Mutations in a minibinder against CutA

The target was the divalent cation tolerance protein CutA from Alphaproteobacteria.

Target sequence: MSEIALVYVLFGDRASAETIARDMVEERLAACANLLGEGQSIYPWEGRVETASEVPVLFKTAPARRDALMAALAQRHGYDLPAILSWPVSTTPDYATWVMKEAAG

Starting binder sequence: QNVTLENLSPEVAALLAEAKRLEGELEARKAAGESSRMFLGKLKFIKQVIRRVENGELTERRAKRHLRSAIKRARQ

Every structure here was computed, so every effect on binding is a prediction, not a measurement.

1. We began with R62K, in the binder's third helix, where Arg62 formed salt bridges with target Asp23 and Glu27. Where this mutation was made, predicted affinity was preserved. Lysine kept only the Glu27 bridge, which apparently sufficed. The starting design remained the incumbent, our best so far.

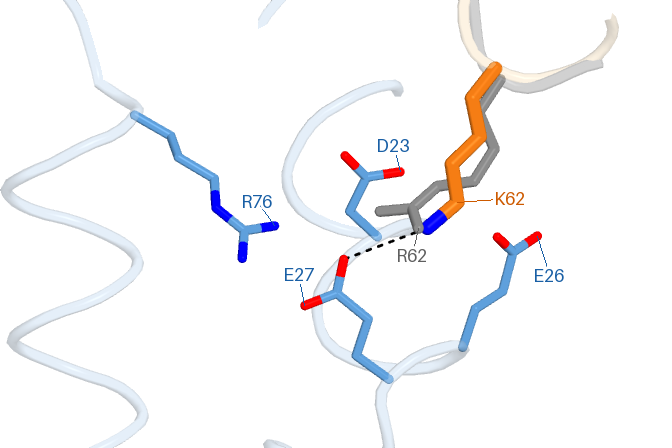
R62K is shown near target Asp23, Glu26, Glu27 and Arg76, with the old side chain gray, the new one orange and target residues blue. Only one of the repeated predictions is pictured each time, with dashes for its possible hydrogen bonds; only those that persist from model to model count as bonds in the text.

2. Next we evaluated Q76N, at the binder's tail, where Gln76 grazed target Asp13. The variant was predicted to bind about as strongly as the incumbent and was set aside. Asparagine found no stable partner, suggesting that the original contact mattered little.

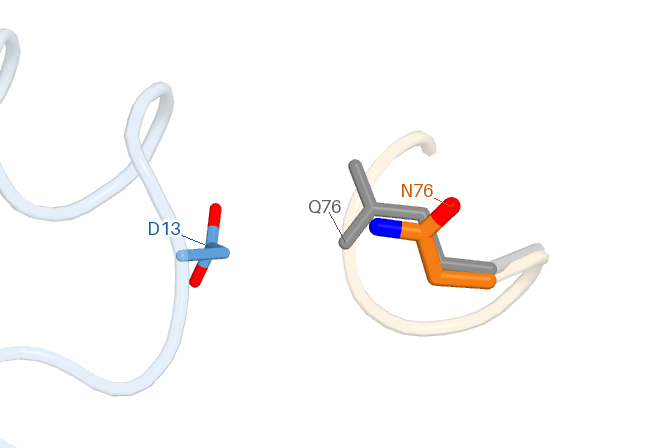
Q76N is shown beside target Asp13.

3. K72M replaced a third-helix lysine that only brushed target Ala15. With it, the modeled grip was about the same. Methionine made equally light contact, so the charge seemed dispensable, and the incumbent stayed.

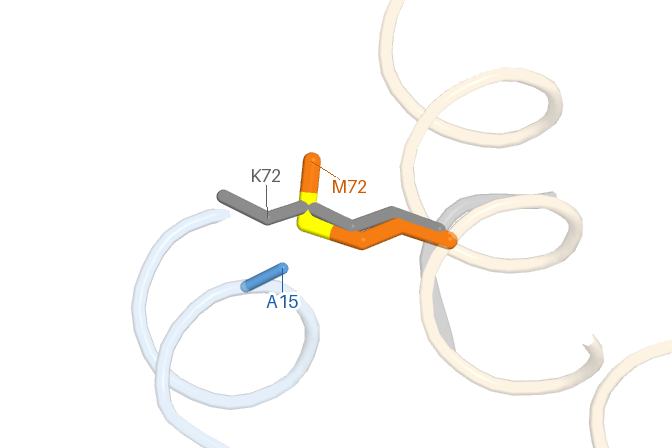
K72M is shown beside target Ala15.

4. R65N and R73M came together in the third helix. Arg65 lay against target Thr19 and Arg22 and bridged to Asp23 and Glu26, while Arg73 paired with target Asp13 and hydrogen-bonded to Ser16. Where both were made, computed affinity held, and neither was kept. Asparagine skimmed Thr19, and methionine rested on Asp13. A new bridge from binder Arg52 to target Asp23, and less repulsion from Arg22, may have offset the losses.

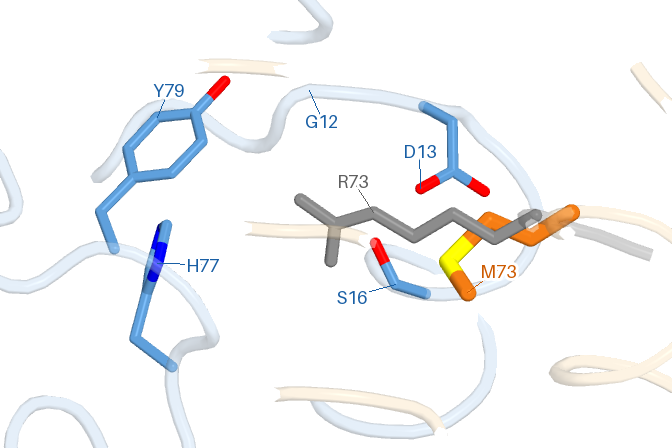
R73M is shown near target Gly12, Asp13 and Ser16.

5. We then evaluated R62F with R65T, replacing arginines that together engaged target Asp23, Glu26 and Glu27. Predicted binding was far weaker than the incumbent's, and the pair was dropped. The variant could not be placed reliably, leaving its contacts unknown. Removing both positive charges from this acidic patch was a plausible cause.

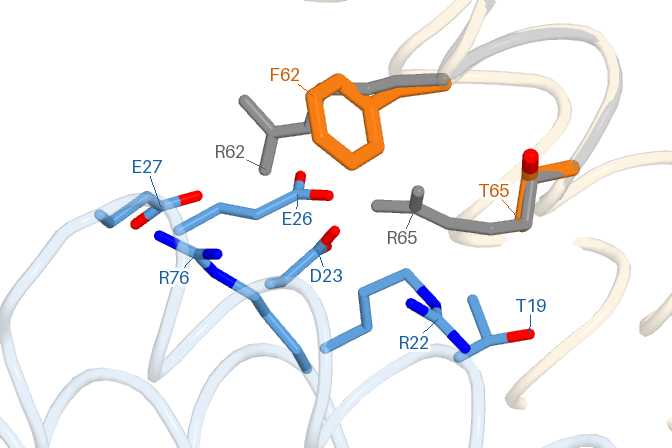
R62F and R65T are laid onto the earlier design's pose, near target Thr19, Arg22, Asp23, Glu26 and Glu27.

6. S69A changed a third-helix serine that hydrogen-bonded to target Thr19 and the backbone of Ala15 and Ser16. With it, the modeled binder gripped better and became the incumbent. Alanine simply nestled against Ala15, while binder Ser35 gained a hydrogen bond to target Glu46. Perhaps the hydroxyl's bonds had not repaid the cost of taking it out of water; alanine also favors helices.

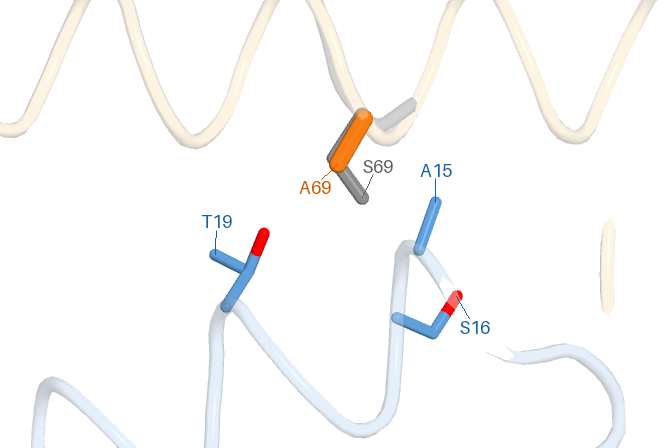
S69A is shown with target Ala15, Ser16 and Thr19.

7. R52E, in the second helix, came with R62K. Both arginines bridged to target Asp23 near target Arg76, and Arg62 also reached Glu27. Where both were made, predicted affinity slipped, and neither was kept. Glu52 had no lasting contact, and Lys62 bridged only to Glu27. Since R62K alone had been tolerated earlier, the charge reversal or the joint loss of Asp23 pairing was probably responsible.

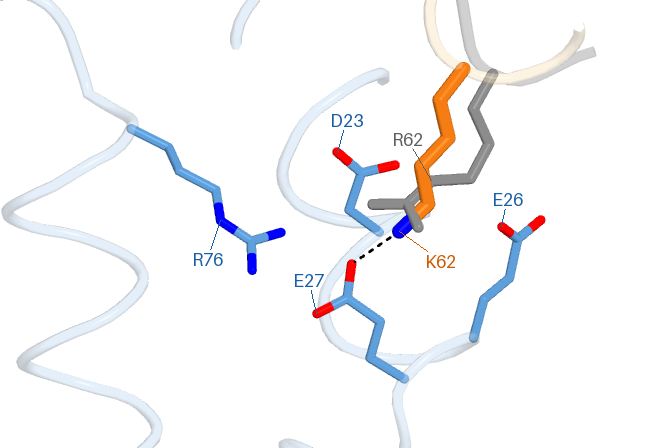
R62K is shown with target Asp23, Glu26, Glu27 and Arg76.

8. We evaluated R73Y, replacing the arginine bonded to target Asp13 and Ser16. This variant was predicted to bind more strongly than the incumbent and took its place. Tyrosine lay across target Gly12 and Asp13, suggesting that a broad ring suited this loop better than a flexible, charged chain.

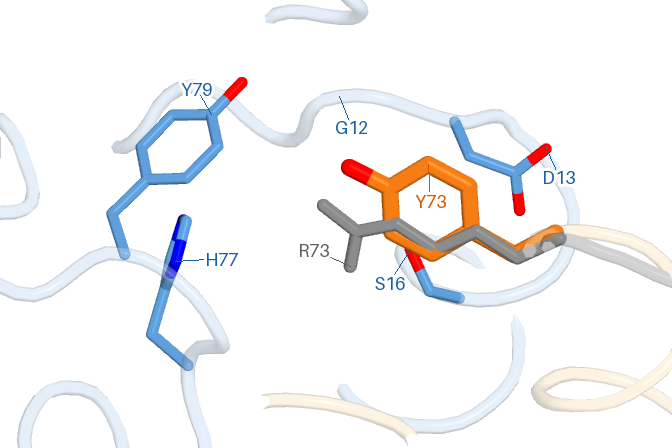
R73Y is shown near target Gly12, Asp13 and Ser16.

9. M38Q altered a second-helix methionine resting against target Gly12, Ala52 and Tyr79. With it, the computed grip improved, and the mutation was carried forward. Glutamine kept the Ala52 contact and hydrogen-bonded to the backbone of target Gly12 and Ser53. Its amide probably satisfied polar groups that methionine could only cover.

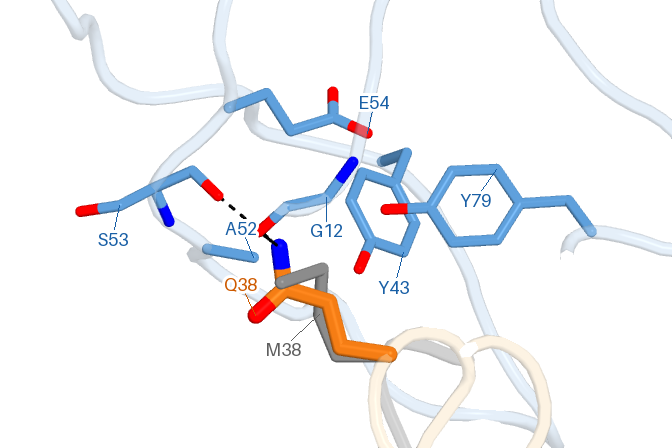
M38Q is shown with target Gly12, Ala52, Ser53 and Tyr79.

10. S35R was paired with R61N. Ser35, in a binder loop, hydrogen-bonded to target Trp45 and Glu46, and third-helix Arg61 bridged to target Glu26. Where both were made, predicted affinity was essentially unchanged, and the incumbent stayed. Arg35 formed a salt bridge with Glu46 while Asn61 lost touch with the target, so gain and loss may have canceled.

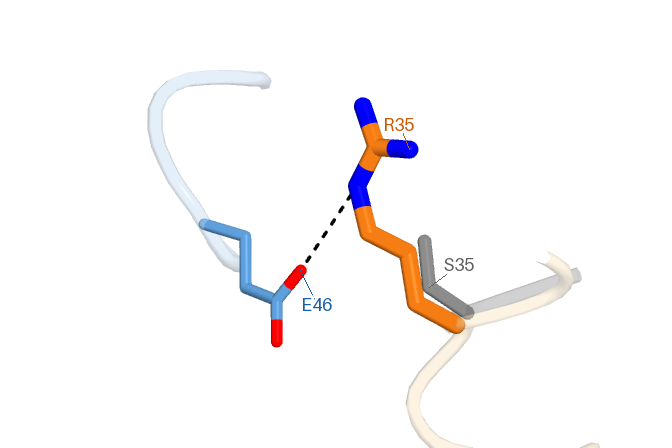
S35R is shown beside target Glu46.

11. We evaluated S35K with A69L, changing that same loop serine and the alanine tucked against target Ala15 and Thr19. Modeled binding was much weaker, and both were discarded. Lys35 kept the backbone bond to Trp45 but lost Glu46, while Leu69 touched the same residues as alanine. Leucine may have crowded the helices, although neither mutation was tested alone.

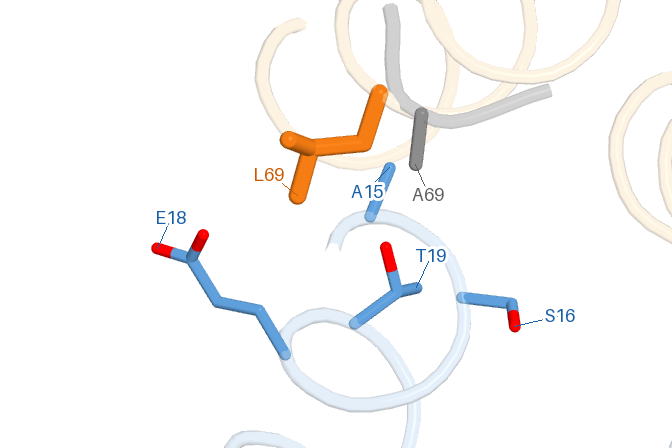
A69L is shown with target Ala15, Ser16, Glu18 and Thr19.

12. R37S shortened a second-helix arginine that lay among target Tyr43, Trp45 and Tyr79, bridged to Glu54 and bonded to the Leu81 backbone. With it, the predicted grip was far worse, so Arg37 stayed. Serine still touched Tyr43 and Trp45 and hydrogen-bonded to Tyr43 and Glu50, but lost Tyr79, Glu54 and Leu81. This aromatic pocket apparently needed arginine's reach and charge.

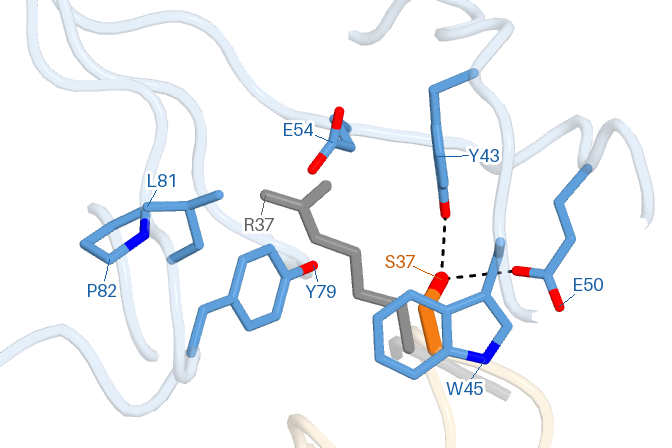
R37S is shown among target Tyr43, Trp45, Glu50, Glu54, Tyr79 and Leu81.

13. R52K and A69Y changed the arginine near target Arg76 and the alanine facing target Ala15 and Thr19. Where both were made, predicted affinity fell sharply, and the incumbent stood. No trustworthy arrangement of the complex emerged, so contacts could not explain the fall. Crowding at binder position 69 would fit both this result and the leucine variant.

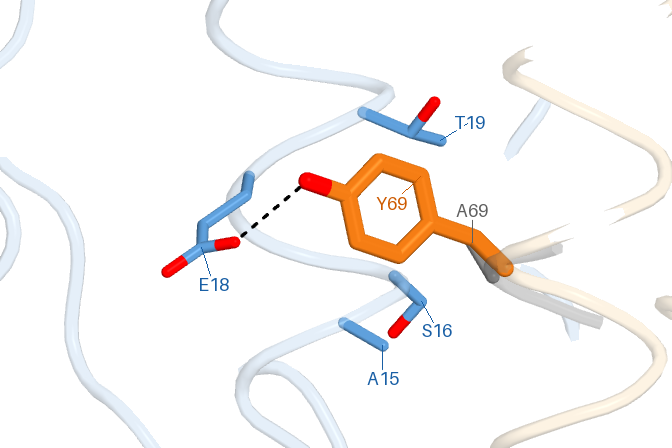
A69Y is shown with target Ala15, Ser16, Glu18 and Thr19.

14. We evaluated G41M, at a second-helix glycine in faint contact with target Gly78 and Tyr79. Computed binding roughly matched the incumbent's, and glycine was retained. Methionine leaned on Tyr79, but binder Arg37 and Gln38 lost their bonds to the backbone of target Leu81 and Gly12, respectively. Added packing seemed to come at the expense of hydrogen bonding.

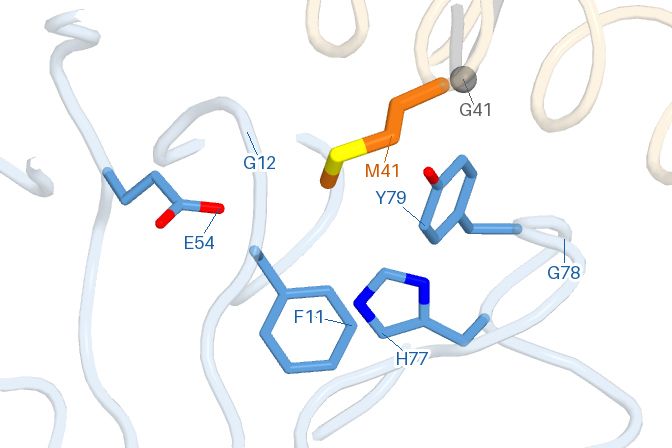
G41M is shown near target Gly12, Gly78 and Tyr79.

15. S35R returned alongside Q48K. Ser35 bonded to target Trp45 and Glu46, and second-helix Gln48 to the backbone of target Arg76. With both, the modeled binder gripped better and became the incumbent. Arg35 bridged to Glu46, Lys48 bonded to the backbone of target Gln75 and His77, and binder Arg52 regained its Asp23 bridge. Lysine plausibly suited the carbonyls exposed at that target helix's end, but neither mutation could take sole credit.

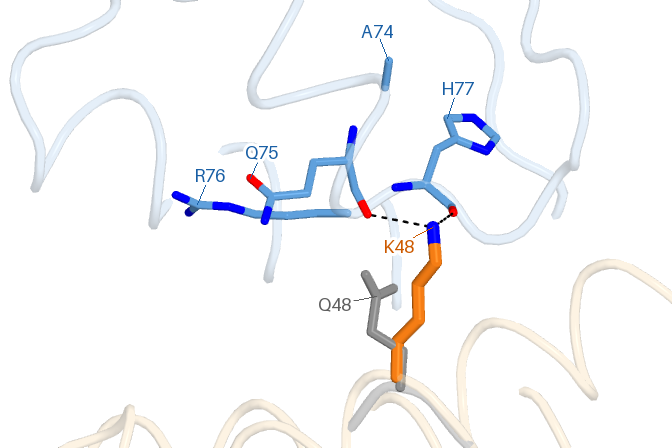
Q48K is shown with target Ala74, Gln75, Arg76 and His77.

16. L40V changed a second-helix leucine that lightly touched target Trp45 and Gly78. Where it was made, predicted affinity declined, so leucine stayed. Valine brushed the same residues plus target Asp80, which did little to explain the result. Its poorer fit to helical backbones may have contributed.

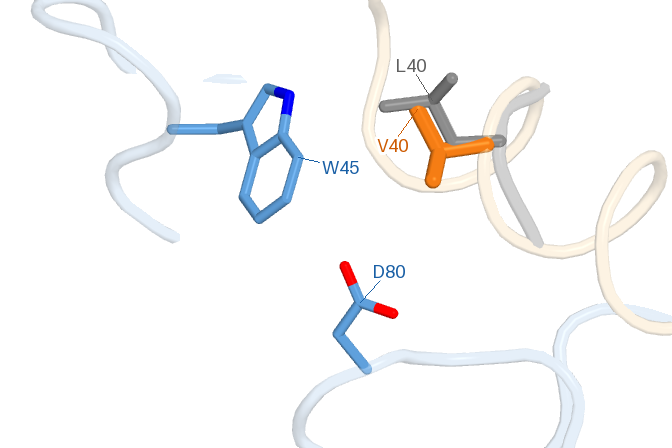
L40V is shown with target Trp45 and Asp80.

17. We evaluated K48W, replacing the lysine bonded to the backbone of target Gln75 and His77. The variant was predicted to bind far more weakly than the incumbent and was dropped. Tryptophan lay against target Arg76 without those bonds, and several contacts elsewhere disappeared. The site seemed to prefer a slender, flexible hydrogen-bond donor.

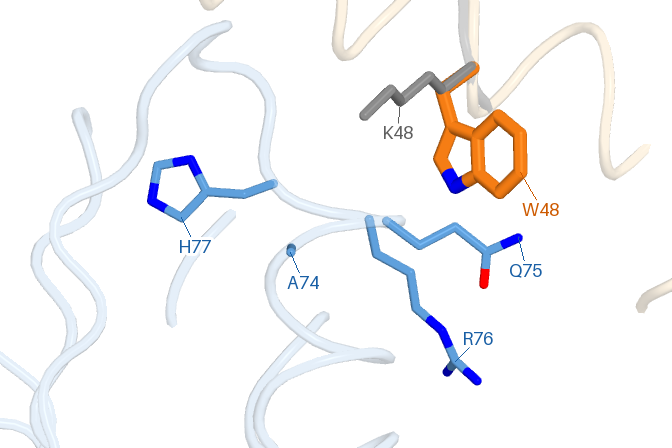
K48W is shown with target Ala74, Gln75, Arg76 and His77.

18. H66N replaced a third-helix histidine hydrogen-bonded to target Asp23. With it, the predicted grip improved, giving a new incumbent. Asparagine bonded to target Thr19 as well as Asp23, and binder Arg62 added a bridge to target Glu26. The smaller amide probably fitted this polar network better.

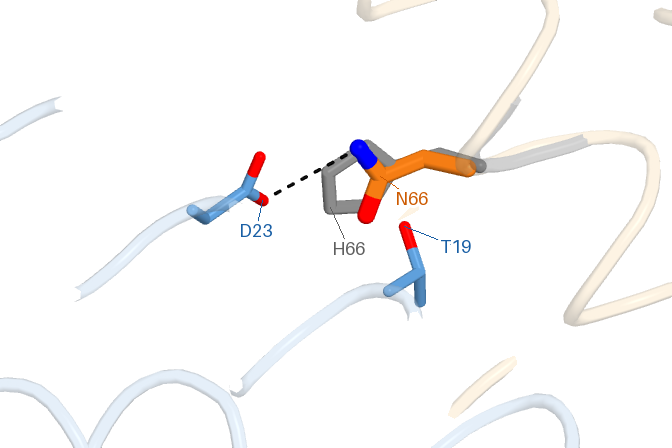
H66N is shown with target Thr19 and Asp23.

That variant was the best overall, with much stronger predicted binding than the start and a confidently modeled interface. It carried S35R, M38Q, Q48K, H66N, S69A and R73Y.

Final binder sequence: QNVTLENLSPEVAALLAEAKRLEGELEARKAAGERSRQFLGKLKFIKKVIRRVENGELTERRAKRNLRAAIKYARQ

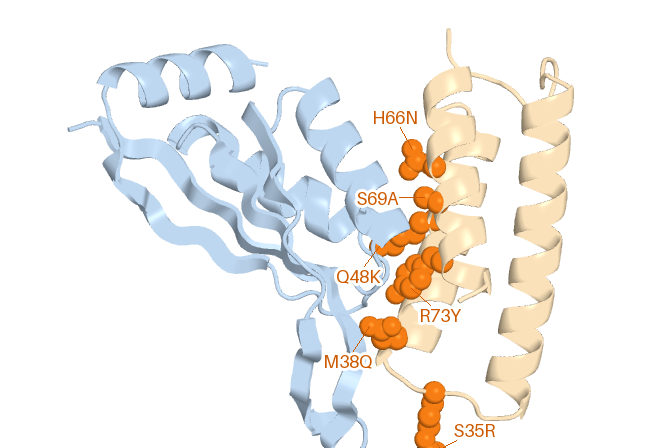
The final complex is shown with the target pale blue, the binder pale orange and side chains that differ from the start as orange spheres.

So what did this target want? Along the binder's second helix, the predictions favored Arg37 in the aromatic pocket and side chains able to hydrogen-bond to the target's backbone, Gln38 and Lys48. The latter was favored together with loop residue Arg35, facing target Glu46. Along the third helix, they favored positive charge toward target Asp23, Glu26 and Glu27, a small amide at position 66, alanine at 69 and an aromatic ring at 73.

The predictions argued against serine at binder position 37, valine at 40 and tryptophan at 48. Less directly, because the mutations came in pairs, they also argued against bulk at 69, negative charge at 52 and removing the charges at 62 and 65 together.